The surface this binder covers is an exposed strand of the target, flanked on one side by hydrophobic helix and loop residues and on the other by a charged helix. The target is a Roadblock/LC7 domain-containing protein from Myxococcota, and the binder is a 67-residue minibinder.

Target sequence: MKRIIQERRGKRSEECAMALRYQLEYSRERGRLDALVVADDGGLLVASAGAEGLCEELGAMAQAFGQTFIPPHDLPSLEGGEIAIRPLRICGEQFYLASLGGGVARDAILERTKLGIKRILDTN

Starting binder: MLEEIRRKVETEIRINPERGEAEVKFTFKELGVSVEIEIELPDLPEVPELKEKFVLFVEGFLEARAQ

Structure prediction before any mutation:
């Protein structure tokens, strides 16, 4: 019984990772965002959509507002950018949903994305 | 430099009591950069600390440009 339960959790983790990628790619396209990431409280990207350099800089920015304070340096792709950060608590772990750009559609897209992420990670 | 940055940071707070949340936005117009953070209402007293993190972000960016 314990082994079967562990195997089911492992398969769900792979499905969740794929679902997170698809959710972020869909949300980025719908919201016309430059980048959209889910990062842990240390700035490690759990999932991302957008150019790799933008996503890495966005994750570093989100980390500055997390539990560890390290001021970011030389983040040129974020100049002139509108950044949004939404904390996520999932299964007792702290994450951040962060976006760059998006204009008037941004807040609505982020709210839907947040709900989609919680559904993916809580129900699977 | 930090005091000049602090004076130029604009702060907006929008409260959503139905969700128990607030949106806190910091803007530094000279760089055209803004950060909007969603927090829970009980965490509103942490806004000054969040502002300082944004101020240090701005300082780090400006110092990198100066080099």
């Amino acid at each position: 019984m314990k082994r079967i339960i562990q195997e089911r959790r492992g398969k769900r983790s792979e499905e969740c990772a794929m679902a997170l990628r698809y959710q972020l790619e869909y949300s980025r396209e719908r919201g016309r965002l430059d980048a959209l990431v889910v990062a842990d409280d240390g700035g490690l990207l759990v999932a991302s959509a957008g150019a790799e350099g933008l996503c890495e800089e966005l994750g570093a920015m989100a980390q500055a507002f997390g539990q560890t304070f390290i001021p970011p340096h030389d983040l040129p792709s974020l100049e002139g950018g509108e950044i949004a950060i939404r904390p996520l608590r999932i299964c007792g772990e702290q994450f951040y949903l962060a976006s760059l750009g998006g204009g008037v559609a941004r807040d609505a897209i982020l709210e839907r994305t947040k709900l989609g992420i919680k559904r993916i990670l809580d129900t699977n | 430099m930090l005091e000049e940055i602090r004076r130029k940071v604009e702060t907006e707070i929008r409260i959503n009591p139905e969700r128990g949340e607030a949106e806190v936005k910091f803007t530094f117009k000279e760089l055209g950069v803004s950060v909007e953070i969603e927090i829970e209402l009980p965490d509103l007293p942490e806004v000054p600390e969040l502002k300082e993190k944004f101020v240090l972000f701005v300082e780090g960016f400006l110092e990198a440009r100066a080099q």

Every structure and every effect on binding described here is computed rather than measured. Mutated residues always belong to the binder, and each round starts from the running best.

Round 1. Would you expect Gly32 to Ser with Ser34 to Leu to help the binder engage the target? Both lie in its third strand. Gly32 grazes the target's Gly80 and Gly81, while Ser34 pairs backbones with Gly81 and Ile83.

Result: No, they should hinder engagement greatly. The pairing survives and Leu34 rests against the target's Glu82, but binder Phe57 and Phe61 lose the target's Leu75. Added bulk may disturb the fit, though neither mutation is isolated.

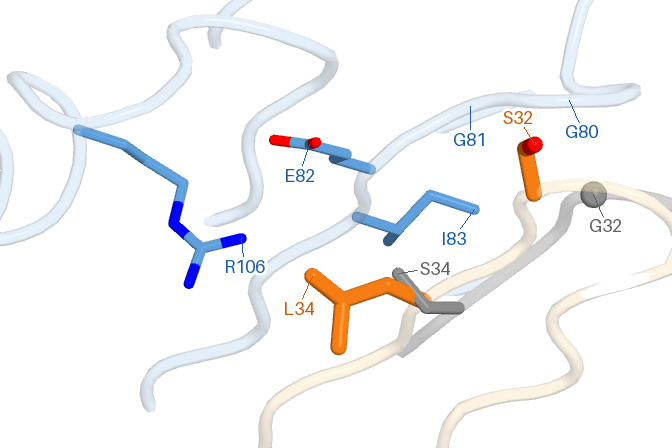
Gly32 to Ser and Ser34 to Leu near target Gly80 to Ile83, with old side chains gray, new ones orange and target residues blue. The close-ups each come from a single predicted structure, whose polar contacts are dashed; only those that persist from model to model count as bonds in the text.

Round 2. Is Leu56 to Lys a stronger binder, a weaker binder, or no change? Leu56, in the second helix, has no steady target contact.

Result: No change is predicted. Lysine only brushes the target's Pro71 and His73, probably too lightly to matter.

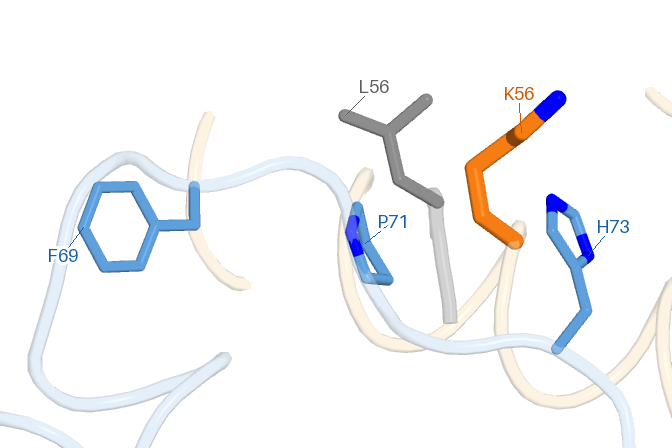
Leu56 to Lys near target Pro71 and His73.

Round 3. Is Leu50 to Tyr likely to gain or lose affinity? This second-helix leucine just reaches the target's Phe65.

Result: A gain is predicted, and this becomes the running best. Tyr50 and binder Phe26 now pack against the target's Phe65, and binder Lys53 hydrogen-bonds to its backbone. The broader ring plausibly covers that hydrophobic residue more fully.

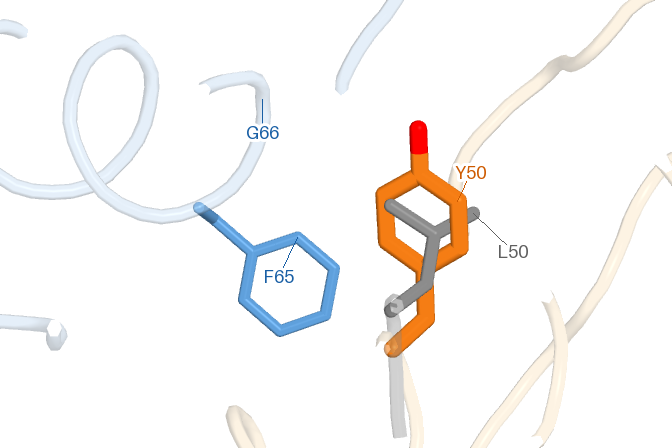
Leu50 to Tyr beside target Phe65.

Round 4. Does binding get worse or better with Lys53 to Tyr? From the second helix, Lys53 hydrogen-bonds to the target backbone at Phe65 and Gln67 and lies against Phe65, Thr68 and Pro71.

Result: Much worse, by prediction. Tyrosine packs along the target's Phe65, Thr68, Phe69 and Ile70, bonding to the Thr68 backbone instead. A flexible amine may suit these backbone oxygens better than a rigid ring.

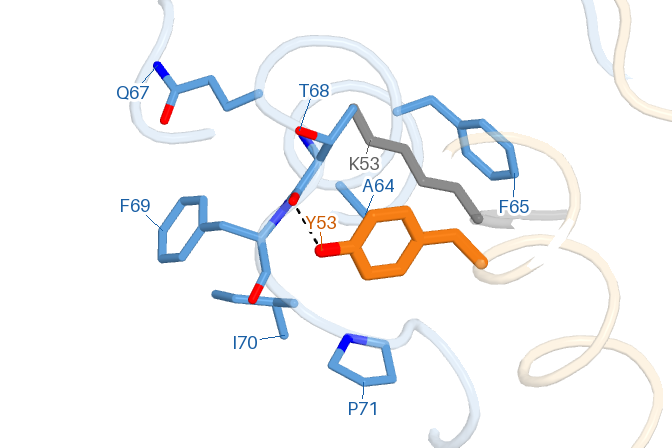
Lys53 to Tyr among target Phe65 and Gln67 to Pro71.

Round 5. Would you expect Glu40 to Asp to help engagement? This third-strand residue has no lasting target contact.

Result: No, it should hinder engagement severely. Aspartate has none either, yet the binder shifts, and its Arg19 loses a salt bridge to the target's Glu111. Aspartate's poorer fit to strands might contribute, but the contacts give no direct explanation.

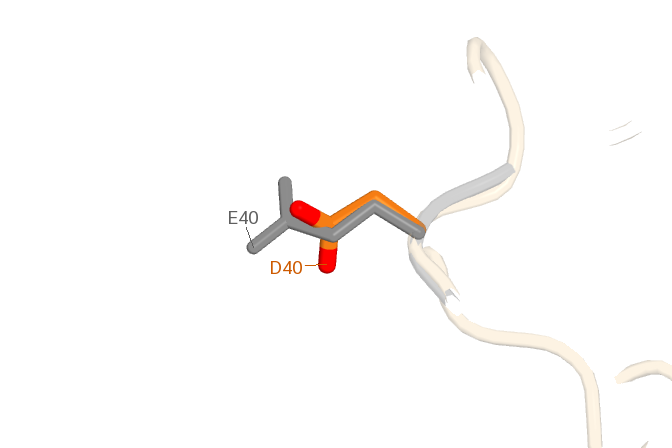
Glu40 to Asp in superimposed designs, with no target residue near enough to draw.

Round 6. Where does Glu23 to Leu with Phe61 to Leu belong: stronger, weaker or unchanged? Glu23, in the second strand, forms a salt bridge with the target's Arg86 but sits near its like-charged Asp107. Phe61, in the second helix, packs against the target's Leu78 and Glu79.

Result: A stronger binder is predicted, and both mutations join the running best. Leu23 skims Arg86, Leu61 settles against the target's Pro76 and Glu79, and binder Glu36 gains a backbone-mediated hydrogen bond with Arg86. Less repulsion or a better helix fit could be responsible.

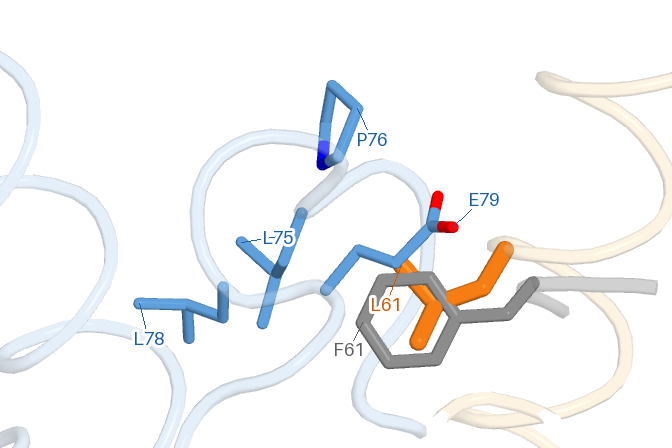
Phe61 to Leu beside target Pro76, Leu78 and Glu79.

Round 7. Will Glu36 to Leu with Phe57 to Trp gain or lose affinity? Glu36, in the third strand, pairs backbones with the target's Ile83 and Ile85 and forms salt bridges with Arg86 and Arg106. Phe57, in the second helix, nestles among the target's Met61, Pro72, Leu75, Leu78 and Ile83.

Result: A large loss is expected. Leu36 keeps the pairing and touches the target's Ala84 but forfeits the salt bridges. Trp57 trades Pro72 and Leu75 for Pro71. Lost charge, excess bulk or both may be to blame.

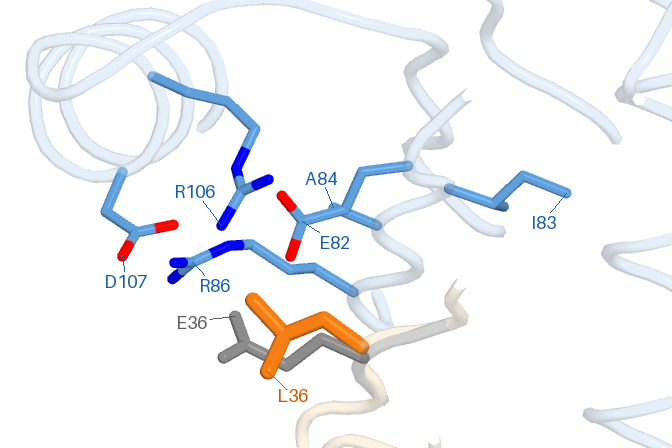
Glu36 to Leu near target Ala84, Arg86 and Arg106.

Round 8. Is binding worse or better with Glu38 to Leu? This third-strand glutamate pairs backbones with the target's Ile85, packs on Arg86 and Pro87, and forms a salt bridge with Lys114 close to acidic Glu111.

Result: Neither, the prediction suggests. Leucine retains the pairing and the Arg86 contact. Perhaps the lost attraction and lost repulsion cancel.

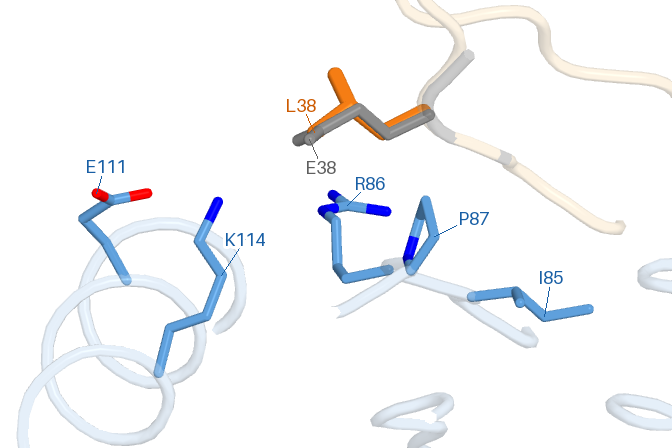
Glu38 to Leu near target Arg86, Glu111 and Lys114.

Round 9. Would Arg19 to Asp with Glu38 to Val help engagement? Arg19, in a loop, forms a salt bridge with the target's Glu111 near like-charged Lys114, and Glu38 meets the same pair.

Result: No, predicted engagement seems unaffected. Asp19 loses contact, while Val38 packs on the target's Arg86 and Pro87 without pairing to Ile85. This mixed-charge patch seems to contribute little overall.

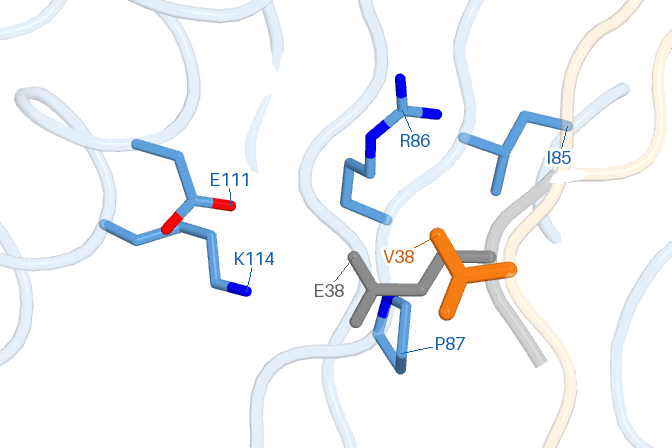
Glu38 to Val near target Ile85, Arg86 and Pro87.

Round 10. Is Glu36 to His with Tyr50 to Leu stronger, weaker or unchanged? Glu36 holds the target's Arg86 and Arg106, and Tyr50 covers its Phe65.

Result: A weaker binder is predicted. His36 touches the target's Ala84 and Arg106 without salt bridges, and Leu50 scarcely reaches Phe65. Either loss could matter.

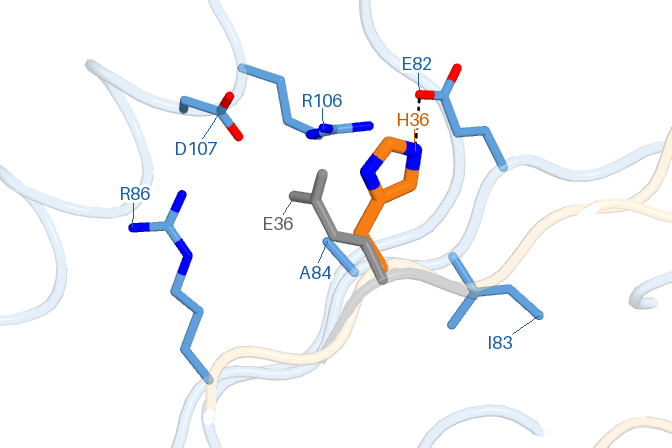
Glu36 to His near target Ala84, Arg86 and Arg106.

Round 11. Is Arg65 to Leu likely to gain or lose affinity? Late in the second helix, Arg65 lies against the target's Glu79 and forms a salt bridge with it.

Result: It is predicted to lose a great deal. Leucine still touches Glu79 but cannot balance its charge, so the salt bridge appears important.

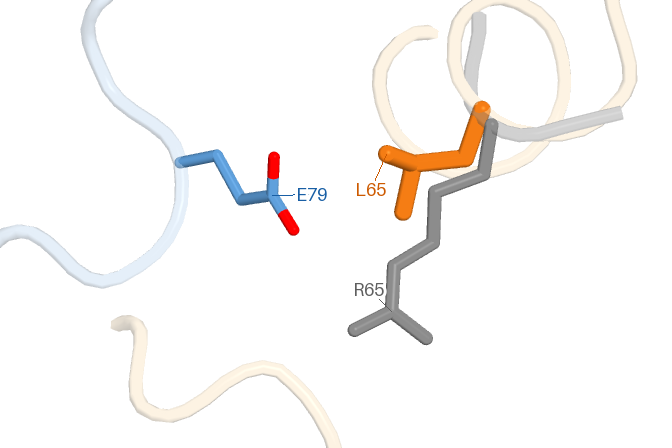
Arg65 to Leu beside target Glu79.

Round 12. Does binding get worse or better with Val33 to Met and Leu61 to Met? Third-strand Val33 grazes the target's Leu78, Gly80 and Gly81, and Leu61 packs against Pro76 and Glu79.

Result: Worse, as modelled. Met33 extends toward the target's Met61 and Ile83, and the binder's new Met61 adds Leu75. However, binder Phe57 loses the target's Leu78 and Ile83, suggesting that the longer chains crowd it.

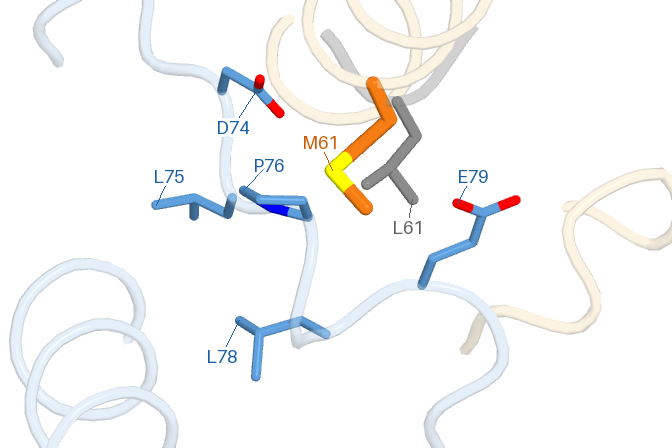
Leu61 to Met beside target Leu75, Pro76 and Glu79.

Round 13. Would you expect Tyr50 to Leu, on its own, to help engagement? The tyrosine rests on the target's Phe65.

Result: No, computed engagement is about the same. Leucine makes only light contact, and binder Lys53 moves a hydrogen bond from the target's Gln67 backbone to Thr68. Tyrosine's earlier advantage may depend on its surroundings, and round 10's loss now points toward His36.

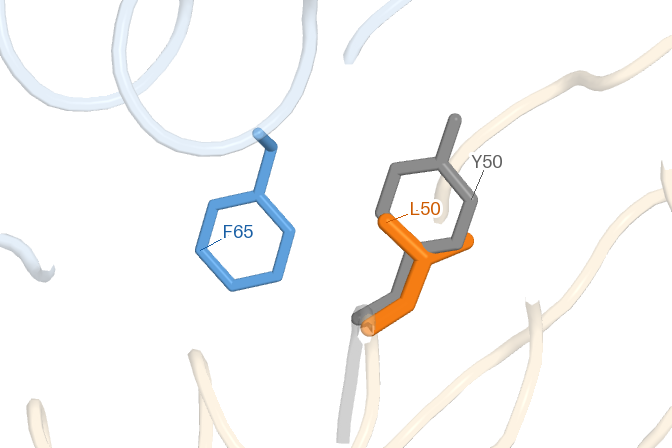
Tyr50 to Leu beside target Phe65.

Round 14. Which is Glu38 to Arg with Leu56 to Glu: stronger, weaker or unchanged? Glu38 lies by the target's Arg86 and Lys114, and Leu56 now packs against its Pro71.

Result: A far weaker binder is predicted, with no reliable placement on the target. Arginine might repel those basic neighbours, or glutamate might suit the proline poorly, but there are no dependable contacts to check.

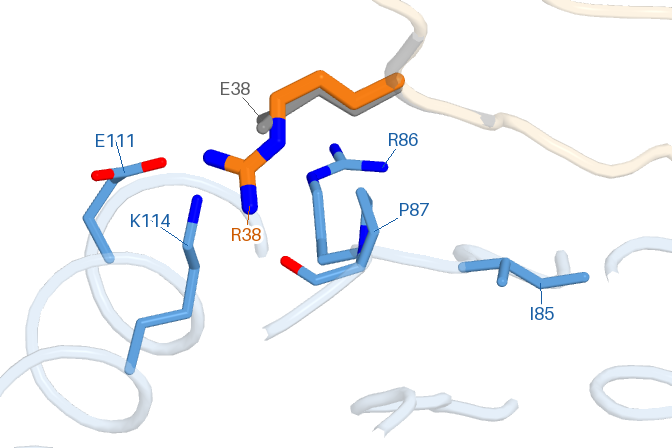
Glu38 to Arg, overlaid on the earlier pose, near target Arg86, Glu111 and Lys114.

Round 15. Will Phe57 to Lys with Arg65 to Phe gain or lose affinity? Phe57 fills the hydrophobic patch around the target's Leu75, and Arg65 pairs with its Glu79.

Result: A steep loss is expected. The binder shifts, Lys57 finds no steady partner, and the binder's new Phe65 merely brushes the target's Pro71. Losing the salt bridge may suffice, and a charge probably suits the hydrophobic patch poorly too.

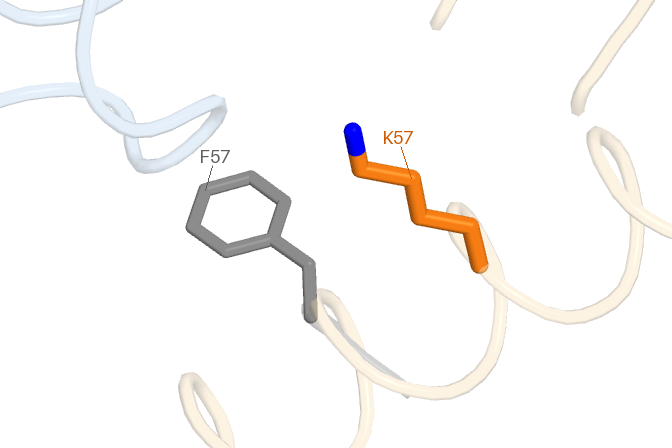
Phe57 to Lys in superimposed designs, with no target residue near enough to draw.

Round 16. Is binding worse or better with Glu36 to Lys and Arg65 to Lys? The old residues form salt bridges, Glu36 with the target's Arg86 and Arg106, and Arg65 with its Glu79.

Result: Much worse in the prediction, which finds no convincing bound arrangement. Lys65 preserves its charge, so a positive Lys36 facing arginines is the likelier cause, though it is not isolated.

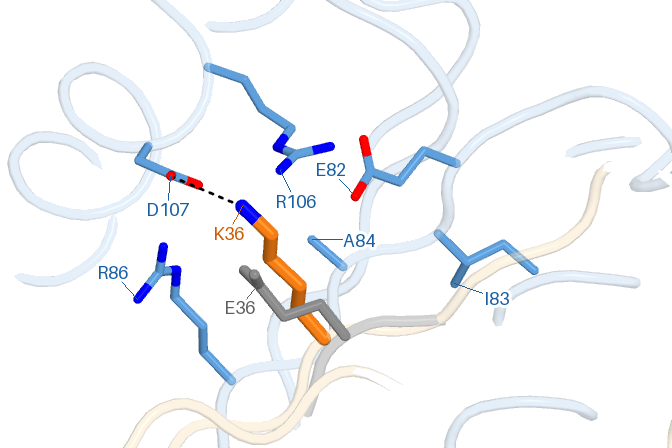
Glu36 to Lys near target Arg86, Arg106 and Asp107.

Round 17. Would Tyr50 to Arg help engagement? The ring being replaced lies against the target's Phe65.

Result: No, it should hinder engagement sharply. Arginine makes no steady contact, and the binder moves, bringing its Phe26 and Phe28 onto the target's Phe65. Since leucine is tolerated, this position seems to need hydrophobic character more than a ring.

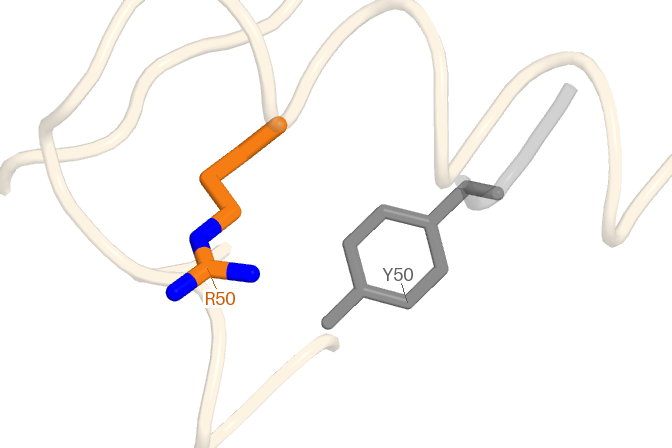
Tyr50 to Arg in superimposed designs, with no target residue near enough to draw.

Round 18. Is Glu36 to Lys with Ala64 to Val stronger, weaker or unchanged? Glu36 engages the target's Arg86 and Arg106, while second-helix Ala64 grazes its Pro76.

Result: A much weaker binder is predicted. In a shifted pose, Lys36 reaches the target's Pro72, Leu75 and Glu82, and Val64 meets its Gly53. Charge reversal plausibly drives the strand from the arginines, although valine may contribute.

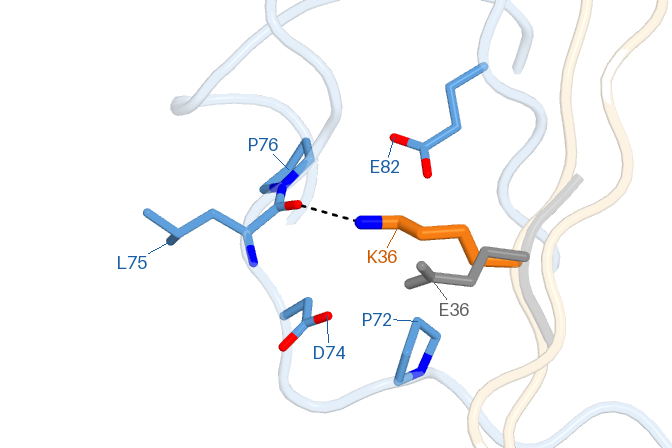
Glu36 to Lys in superimposed designs, near target Pro72, Leu75 and Glu82.

Round 19. Is Glu36 to Trp likely to gain or lose affinity? Besides its salt bridges, Glu36 pairs backbones with the target's Ile83 and Ile85.

Result: A large loss is predicted. Tryptophan keeps the pairing, packs against the target's Glu82 and Ala84, and hydrogen-bonds to Glu82. Those contacts apparently cannot replace the salt bridges, in keeping with every other substitution here.

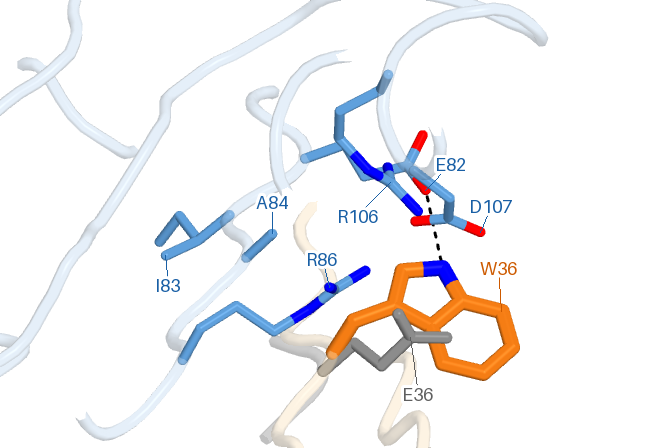
Glu36 to Trp near target Glu82, Ala84, Arg86 and Arg106.

The best design overall is that of round 6, carrying Glu23 to Leu, Leu50 to Tyr and Phe61 to Leu. It is predicted to bind far better than the start, with a confidently modelled interface.

Final binder: MLEEIRRKVETEIRINPERGEALVKFTFKELGVSVEIEIELPDLPEVPEYKEKFVLFVEGLLEARAQ

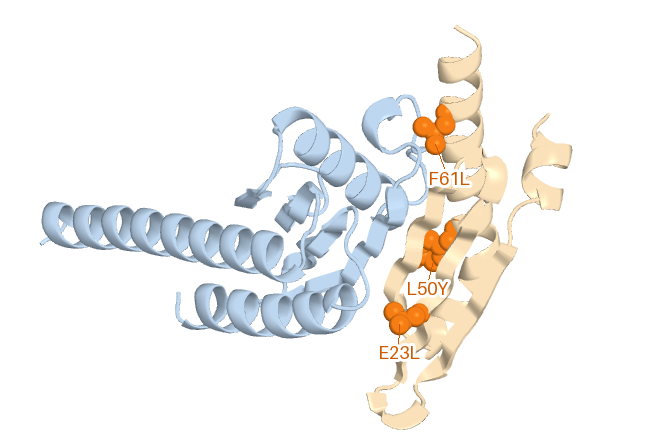
The final complex, with the target pale blue, the binder pale orange and side chains that differ from the start as orange spheres.

What does this target want? The predictions favor a binder strand, here positions 34 to 38, paired with the target's Gly81, Ile83 and Ile85. They favor glutamate at binder position 36, facing the target's Arg86 and Arg106, and arginine at 65, facing its Glu79. Lysine at 53 suits the target backbone around Phe65.

Between these polar anchors, they favor hydrophobic packing: binder Val35, Ile37 and a tyrosine or leucine at 50 by the target's Phe65, with binder Phe57 against its Met61, Leu75 and Leu78. Leucines at 23 and 61 are favored as a pair, while position 38 accepts leucine or valine.

The predictions argue against trading the anchoring charges for bulk, putting arginine at 50, or shortening Glu40. Less certainly, because these mutations came in pairs, they also discourage positive charge at 36, 38 or 57 and larger side chains at 32 to 34.